The starting design is an antibody Fv modelled against a DUF7344 domain-containing protein from Halobacteriales, which it meets mainly through its heavy chain.

Target sequence: MAVEHGEGLPGHVVDDLLASPRRRRLLGILRREDRPVCLTELATELAAAGPDGSTEAVSAAERRAVEARLREEDVPKLLATDVVAYDSTLDALSLSGSAAQVEPRLADEP

Starting heavy (HC) and light (LC) chains: VH: QVQLVQSGAEVKKPGASVKVSCKASGYTFTKYVLHWVRQAPGQGLEWMGYIFQGISFIKYNEKFKGKATMTSDTSASTAYMELSSLRSDDTAVYYCARPQTPIGAELAYWGQGTTVTVSS VL: DIVMTQSPSTLSASVGDRVTITCKASQSIRKQLAWYQQKPGKAPKLLISDASTLQSGVPSRFSGSGSGTEFTLTISSLQPDDFATYFCQQALNMRITFGQGTKLEIK

Here is the predicted structure of the unmutated complex.
């Protein structure tokens, strides 16, 4: 029997992380940008993907609502599993060590 | 008022196991990771891992994988650390600690510590 | 794993002295560094987060600085209550490692 030290994320954790369309899109943005992206920028882009697809049409209220949801629901799960890292100086997220375990399942994300 | 109250001191023989508890109050238990840290007599601090009930995730320091088992009881707001196959070098004070932010590592709140002594 | 190396291991000083404790990381941890104070028989107490952010209730004589791989904790005028062991700690990617500690003793 193989010892499973240093194994990646449990299957149910990966399933939970990727169950949310918002989290899949967030991870897709981070993959595309390949740099730290601030939460305000992420929230704006995620809000735009919903209604009109244009970031100029996103109201401050829409952006704040999405940003609050990210901070309260999505970011804690992504941080705790090391799929993303947070930079407090930039208030930004980037992909981190466990991201490789979820990235193959993001093939359909823009 | 955030509080972490741990179970009392334990004296065990080699080969036994022990389960240390950490009861949390003053905050939403499932919103914060809870870390475990040990300190052998006269030694520094050694991180053991954390548990996060928000996604039912546990991260172990690889050194303690197989030795330590972290669990929790959300209805009792209590975390547990079980140590198996105890050896004399498992003698230490074991702390639970909560970060300042929900998913953080800057450990702002600490339990009082549980001394586990393993002797023949 | 990121190794945190503190210096000195033991520091003898008098009340009123300015003391500096150094912590080096084996790779860049940006500003992901905390400082703790521990007195005998007690749990560690968080003093500083994010390299330089002083925790509520911590006296202003404590300060932290640094980024990348080198960090310092400074006590500007040592008080009797400050004799303790001090630990630095990094948390890059939620992986905690501690320095070995610096025992600050009364001269």
């Amino acid at each position: 029997m193989a010892v499973e030290h240093g194994e990646g994320l449990p299957g149910h954790v990966v399933d939970d992380l990727l169950a949310s369309p918002r989290r899949r899109r967030l991870l897709g943005i981070l993959r595309r940008e390949d740099r730290p992206v601030c939460l305000t920028e992420l929230a704006t882009e995620l809000a735009a993907a919903g209604p009109d697809g244009s970031t100029e049409a996103v109201s401050a209220a829409e952006r704040r609502a999405v940003e609050a949801r990210l901070r309260e629901e999505d970011v804690p799960k992504l941080l705790a599993t090391d799929v993303v890292a947070y930079d407090s100086t930039l208030d930004a997220l980037s992909l981190s060590g466990s991201a490789a375990q979820v990235e193959p399942r993001l093939a359909d994300e823009p | 008022q955030v509080q972490l109250v741990q179970s009392g001191a334990e004296v065990k023989k080699p080969g036994a196991s022990v389960k240390v508890s950490c009861k949390a109050s003053g905050y939403t238990f499932t919103k914060y990771v809870l870390h475990w840290v040990r300190q052998a007599p006269g030694q520094g601090l050694e991180w053991m891992g954390y548990i996060f009930q928000g996604i039912s995730f546990i991260k172990y320091n690889e050194k303690f994988k197989g030795k330590a088992t972290m669990t929790s009881d959300t209805s009792a707001s209590t975390a547990y650390m079980e140590l198996s196959s105890l050896r004399s070098d498992d003698t230490a004070v074991y702390y639970c600690a909560r970060p300042q932010t929900p998913i953080g590592a800057e450990l702002a709140y600490w339990g009082q510590g549980t001394t586990v002594t393993v002797s023949s | 794993d990121i190794v945190m190396t503190q210096s000195p291991s033991t520091l003898s000083a008098s009340v009123g002295d300015r003391v500096t404790i150094t912590c080096k990381a084996s790779q860049s941890i940006r500003k992901q560094l905390a400082w703790y104070q521990q007195k005998p028989g007690k749990a560690p107490k968080l003093l500083i987060s994010d390299a330089s952010t002083l925790q509520s209730g911590v006296p202003s004589r404590f300060s932290g600085s640094g980024s990348g791989t080198e960090f310092t904790l400074t006590i500007s005028s040592l008080q009797p209550d400050d004799f303790a062991t001090y630990f630095c700690q990094q948390a890059l990617n939620m992986r905690i490692t501690f320095g070995q500690g610096t025992k600050l003793e009364i001269k």

All structures and binding changes here are computed predictions, not laboratory measurements. Numbering runs sequentially along each chain.

In CDR-H2, HC Tyr50 hydrogen-bonds to the backbone of target Ala80, and HC Phe52 rests on target Pro76 and Ala80. HC Ile55 lies against target Val13, Asp16, Leu17 and Lys77, while HC Phe57 covers target Leu9, Pro10, Ala80 and Thr81. From CDR-H3, HC Ile103 reaches target Pro76, Leu79 and Ala80.

Trial 1 assesses HC F57I with LC R30I, and predicted binding is far weaker than that of the reference, meaning the best design so far. HC Phe57 had covered a largely nonpolar patch, whereas LC Arg30 only grazed target Asp87. The variant cannot be placed reliably. Losing the broad ring is a plausible cause, but the two effects cannot be separated.

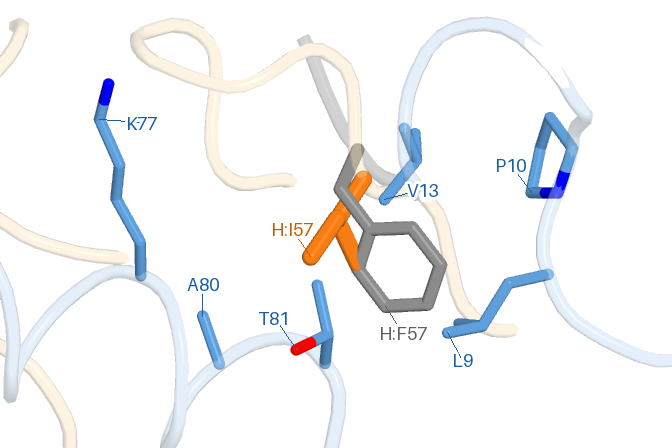
HC F57I is laid onto the earlier pose near target Leu9, Pro10, Ala80 and Thr81, with the old side chain gray, the new one orange and target residues blue. These views use one predicted model apiece and draw its polar contacts as dashes; the discussion ignores those that don't recur across predictions.

In trial 2, HC I55Y appears to impair predicted binding severely. Isoleucine fitted against target Val13, Asp16, Leu17 and Lys77, and with tyrosine no dependable pose emerges. The larger ring may be awkward to accommodate against these helices.

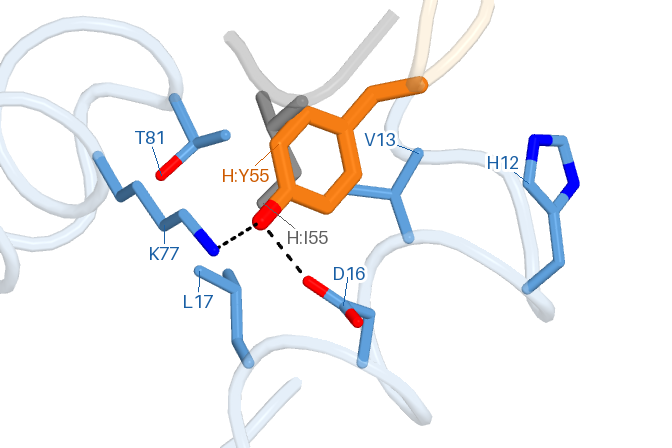
HC I55Y is shown with target Val13, Asp16, Leu17 and Lys77.

In trial 3, LC N93H, placed in the reference, seems favorable to predicted binding and is carried forward. Neither residue at this CDR-L3 position keeps steady contact with the target, so the contacts do not explain the gain.

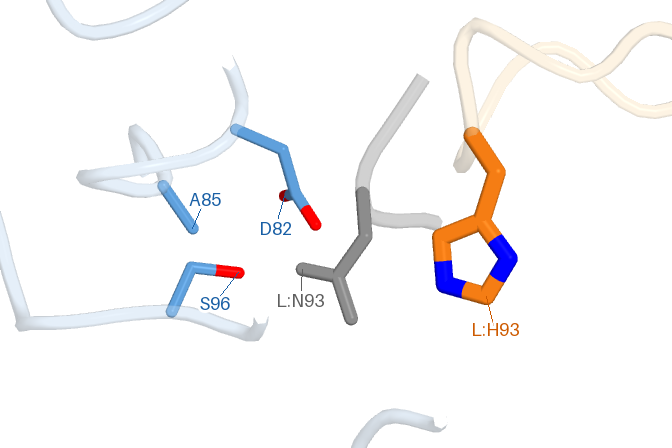
LC N93H is shown with target Asp82, Ala85 and Ser96.

Following HC K31H and HC F57W in trial 4, the binder is expected to bind far more weakly. HC Lys31 had only brushed target Glu72, while HC Phe57 occupied its patch, which now includes target Val13. Tryptophan may be too bulky there, though with two changes and no trustworthy pose this is uncertain.

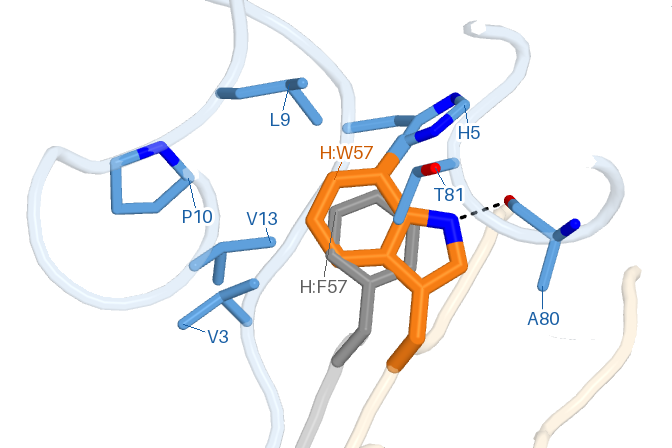
HC F57W is shown with target Leu9, Pro10, Val13, Ala80 and Thr81.

With HC K31H and HC K59N in trial 5, modelled binding weakens sharply and the pose becomes uncertain. The lysines had lightly touched target Glu72 and Glu7, respectively, so their positive charges may help against this acidic target. HC K31H appears in both this trial and the previous one, another reason not to blame tryptophan alone.

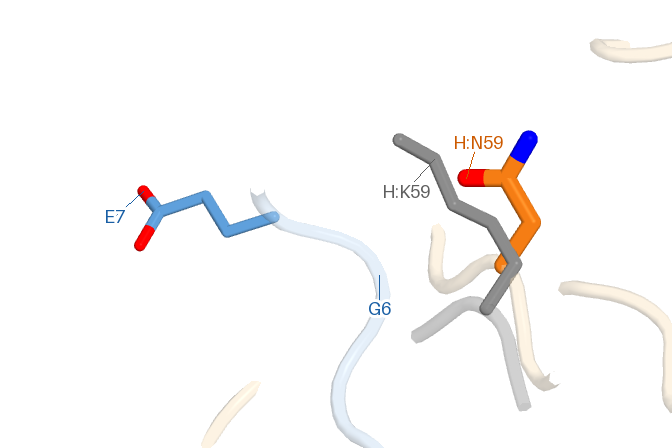
HC K59N is shown with target Gly6 and Glu7.

In trial 6, HC I58T and LC M94L are predicted to raise affinity, and both join the reference. HC position 58 has no lasting target contact before or after. LC Leu94 just reaches target Leu79 and Ala80, where methionine made no steady contact. That small nonpolar addition may contribute, although it is not tested alone.

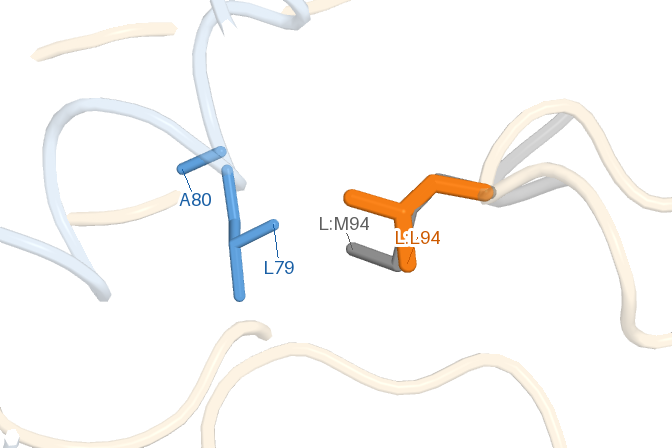
LC M94L is shown with target Leu79 and Ala80.

Trial 7 assesses HC Y50F with HC I55T, and computed binding is far weaker than the reference's. Phenylalanine lacks the hydroxyl for bonding to the backbone of target Ala80, and threonine offers less nonpolar surface to target Leu17 and the stem of Lys77. Either loss could matter, and the variant has no reliable pose to inspect.

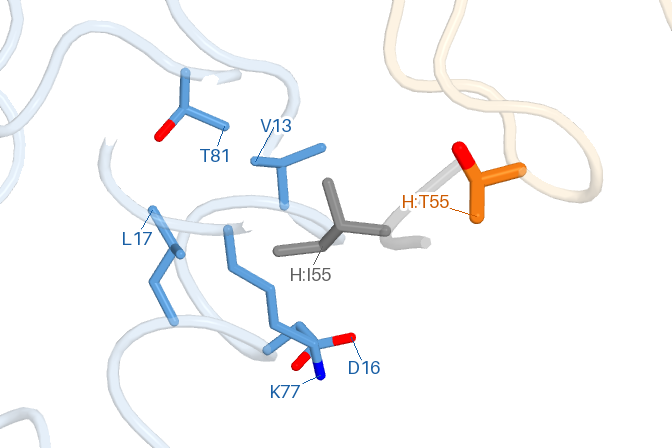
HC I55T is laid onto the earlier pose near target Asp16, Leu17 and Lys77.

In trial 8, HC F57Y and LC I96L appear to leave predicted binding about the same, and neither is kept. HC Tyr57 covers target Leu9, Pro10, Val13, Ala80 and Thr81 just as phenylalanine did, suggesting room for the hydroxyl. LC position 96 makes no steady contact with either side chain.

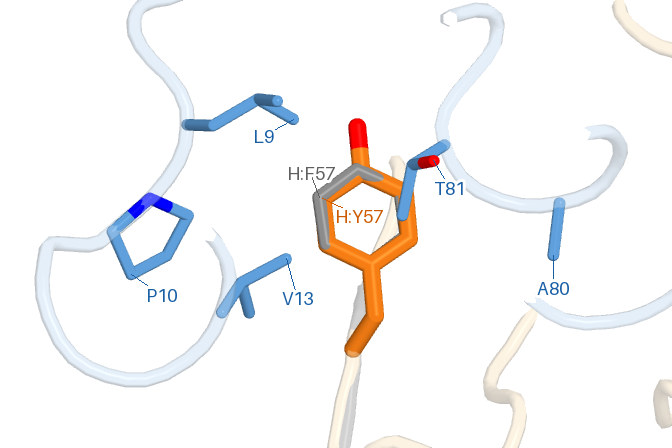
HC F57Y is shown with target Leu9, Pro10, Val13, Ala80 and Thr81.

In trial 9, HC S56I seems unfavorable to modelled binding. The serine's backbone had hydrogen-bonded to target His12, whereas isoleucine merely skims target His12 and Val13. Branching next to the backbone may disturb the loop geometry that the bond needs. HC Glu62 also comes near target Glu7, a potentially repulsive pairing.

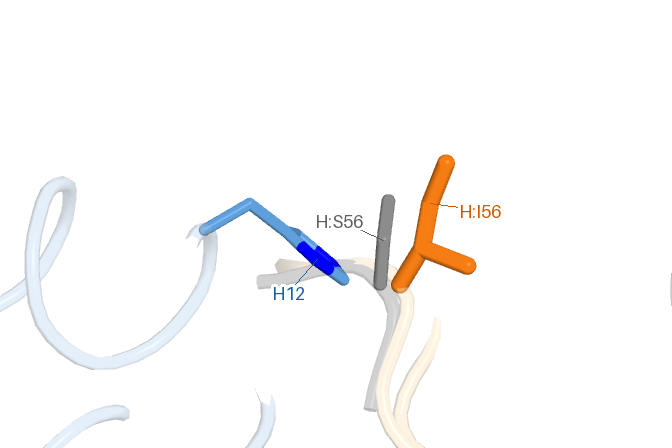
HC S56I is shown with target His12.

Following HC Y50E and HC S56Y in trial 10, the binder is predicted to bind much more weakly. Both original residues made hydrogen bonds, HC Tyr50 to target Ala80 and HC Ser56 to target His12, and the variant finds no convincing pose. Glutamate may be a poor replacement for the longer, neutral tyrosine, or the new ring may disturb the loop.

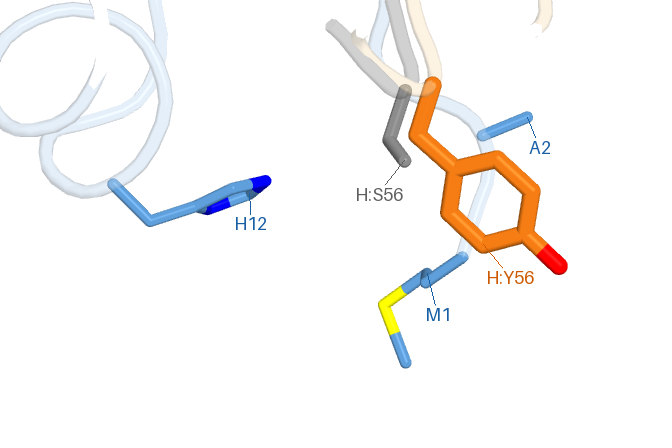
HC S56Y is shown with target Met1, Ala2 and His12.

With HC Q53E and HC F57Y in trial 11, predicted binding improves, and both are retained. HC Tyr57 again preserves the ring's contacts, while HC position 53 has no steady partner as glutamine or glutamate. Since F57Y was part of a neutral pair earlier, Q53E may contribute, but the contacts do not show how.

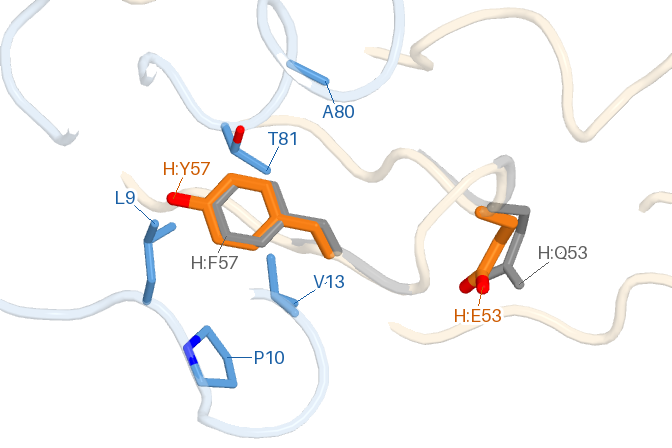
HC F57Y and HC Q53E are shown with target Leu9, Pro10, Val13, Ala80 and Thr81.

In trial 12, HC I55L and HC E106D are expected to leave affinity essentially unaltered, so the reference stands. Leucine keeps the packing against target Asp16, Leu17 and Lys77 and adds a backbone hydrogen bond to target His12. HC position 106 has no stable contact either way. An extra bond does not guarantee a better prediction.

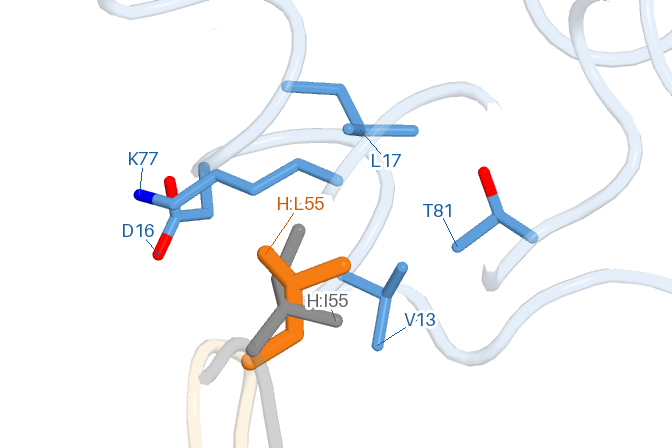
HC I55L is shown with target Asp16, Leu17 and Lys77.

Trial 13 assesses LC L94H, and predicted binding is weaker than the reference's. Histidine still brushes target Leu79 and Ala80 and now also Asp82, while HC Phe52 gains contact with target Lys77. Despite these additions, a polar ring probably suits this nonpolar spot less well than leucine.

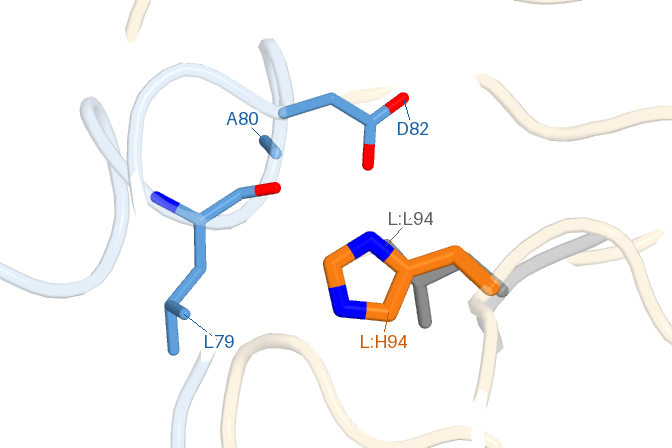
LC L94H is shown with target Leu79, Ala80 and Asp82.

In trial 14, LC R30N appears to have little effect on computed binding and is not adopted. LC Arg30 by now forms a salt bridge with target Asp87, and asparagine holds no steady contact. The bridge may be worth little, or shifts elsewhere may mask its loss: HC Phe52 gains target Lys77, though HC Glu62 nears the like-charged target Glu7.

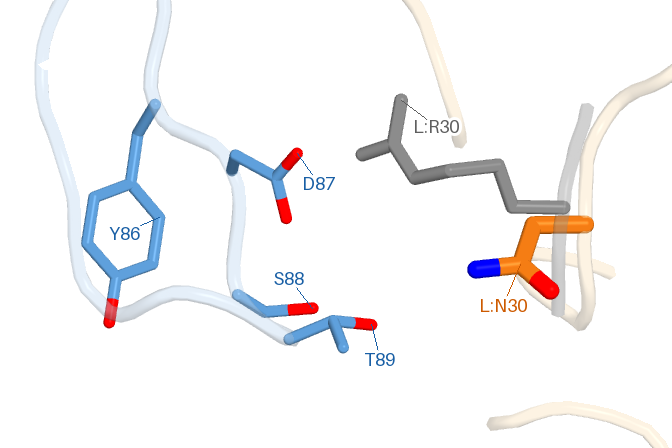
LC R30N is shown with target Tyr86, Asp87, Ser88 and Thr89.

In trial 15, HC I55L and HC P99T together seem favorable to predicted binding, and both enter the reference. HC Leu55 again keeps its packing and adds the backbone bond to target His12. HC position 99 makes no steady contact before or after, yet HC Ile103 trades target Ala80 for Arg71, and HC Tyr50 and Phe52 gain packing on target Ala80 and Lys77, respectively. Removing proline may let CDR-H3 settle differently, though P99T is not tested alone.

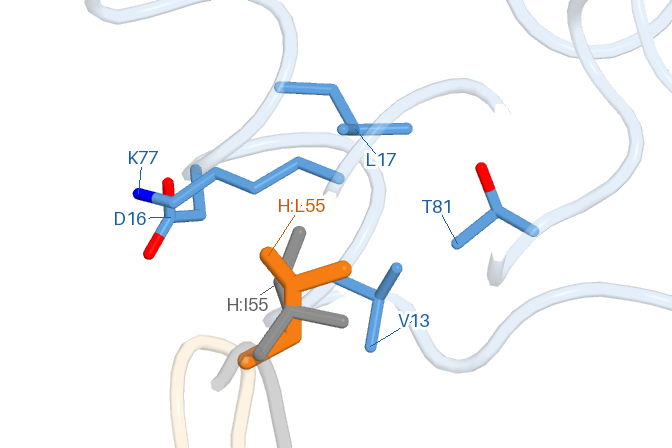
HC I55L is shown with target Val13, Asp16, Leu17 and Lys77.

Following HC L55Y and LC L94N in trial 16, the binder is modelled to bind more weakly. HC Tyr55 additionally reaches target Val13 and Thr81, but HC positions 55 and 56 lose their bonds to target His12, and HC Tyr57 loses target Val13. The ring may be displacing its neighbors. Meanwhile, LC Asn94 only grazes target Leu79 and Ala80, where leucine had come to pack, and LC Arg30 loses its bond to the backbone of target Tyr86. Either substitution could be responsible.

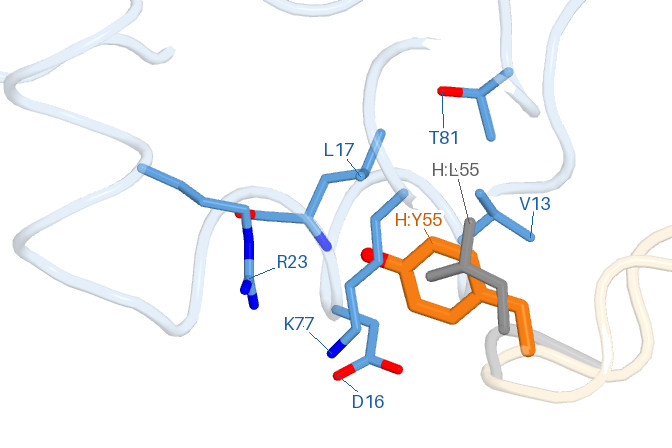
HC L55Y is shown with target Val13, Asp16, Leu17, Lys77 and Thr81.

With HC S56L and HC K59L in trial 17, predicted binding holds steady, and the reference is unchanged. HC Leu56 keeps the backbone bond to target His12 that isoleucine lost, perhaps because leucine branches farther out. HC position 59 gives up its slight contact with target Glu7, and HC Pro102 gains packing against target Glu72.

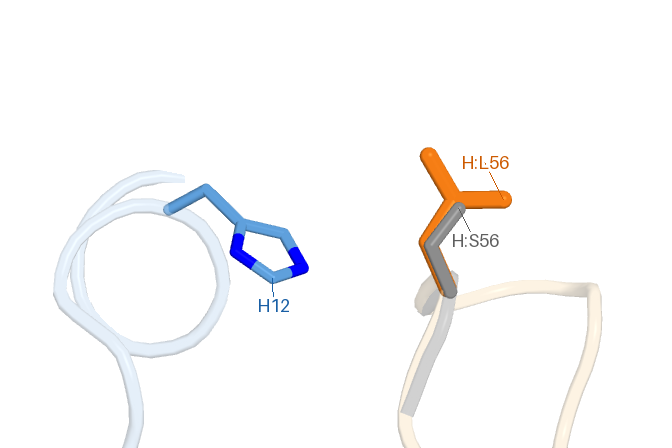
HC S56L is shown with target His12.

The best design is the one from trial 15, predicted to bind far better than the start. It carries HC Q53E, I55L, F57Y, I58T and P99T, together with LC N93H and M94L.

Final sequence: VH: QVQLVQSGAEVKKPGASVKVSCKASGYTFTKYVLHWVRQAPGQGLEWMGYIFEGLSYTKYNEKFKGKATMTSDTSASTAYMELSSLRSDDTAVYYCARTQTPIGAELAYWGQGTTVTVSS VL: DIVMTQSPSTLSASVGDRVTITCKASQSIRKQLAWYQQKPGKAPKLLISDASTLQSGVPSRFSGSGSGTEFTLTISSLQPDDFATYFCQQALHLRITFGQGTKLEIK

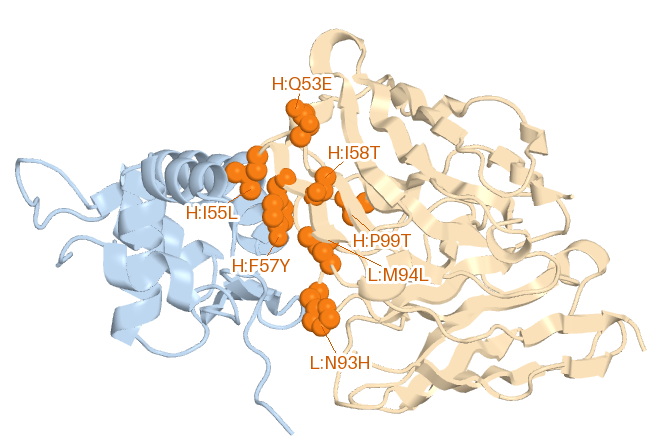
The final complex shows the target in pale blue, the binder in pale orange and side chains that differ from the start as orange spheres.

The predictions favor a binder that lays CDR-H2 across the target's helices. That means tyrosine at HC 50 bonding to target Ala80, phenylalanine at HC 52 over target Pro76, leucine or isoleucine at HC 55 against target Leu17, and phenylalanine or tyrosine at HC 57 over target Leu9, Pro10 and Val13. HC 56 should preserve the backbone bond to target His12, as serine and leucine do. Nonpolar HC Ile103 and LC Leu94 complete the packing around target Leu79.

At the polar rim, HC Lys65 pairs with target Glu7, and LC Gln32 and Asp50 hydrogen-bond to target Ser88, though these positions are untested. The salt bridge from LC Arg30 to target Asp87 seems dispensable.

The predictions disfavor tyrosine at HC 55, isoleucine at HC 56 and histidine at LC 94. On the weaker evidence of paired substitutions, they also caution against replacing HC Tyr50 or Lys31, and against threonine at HC 55, isoleucine or tryptophan at HC 57, and asparagine at LC 94.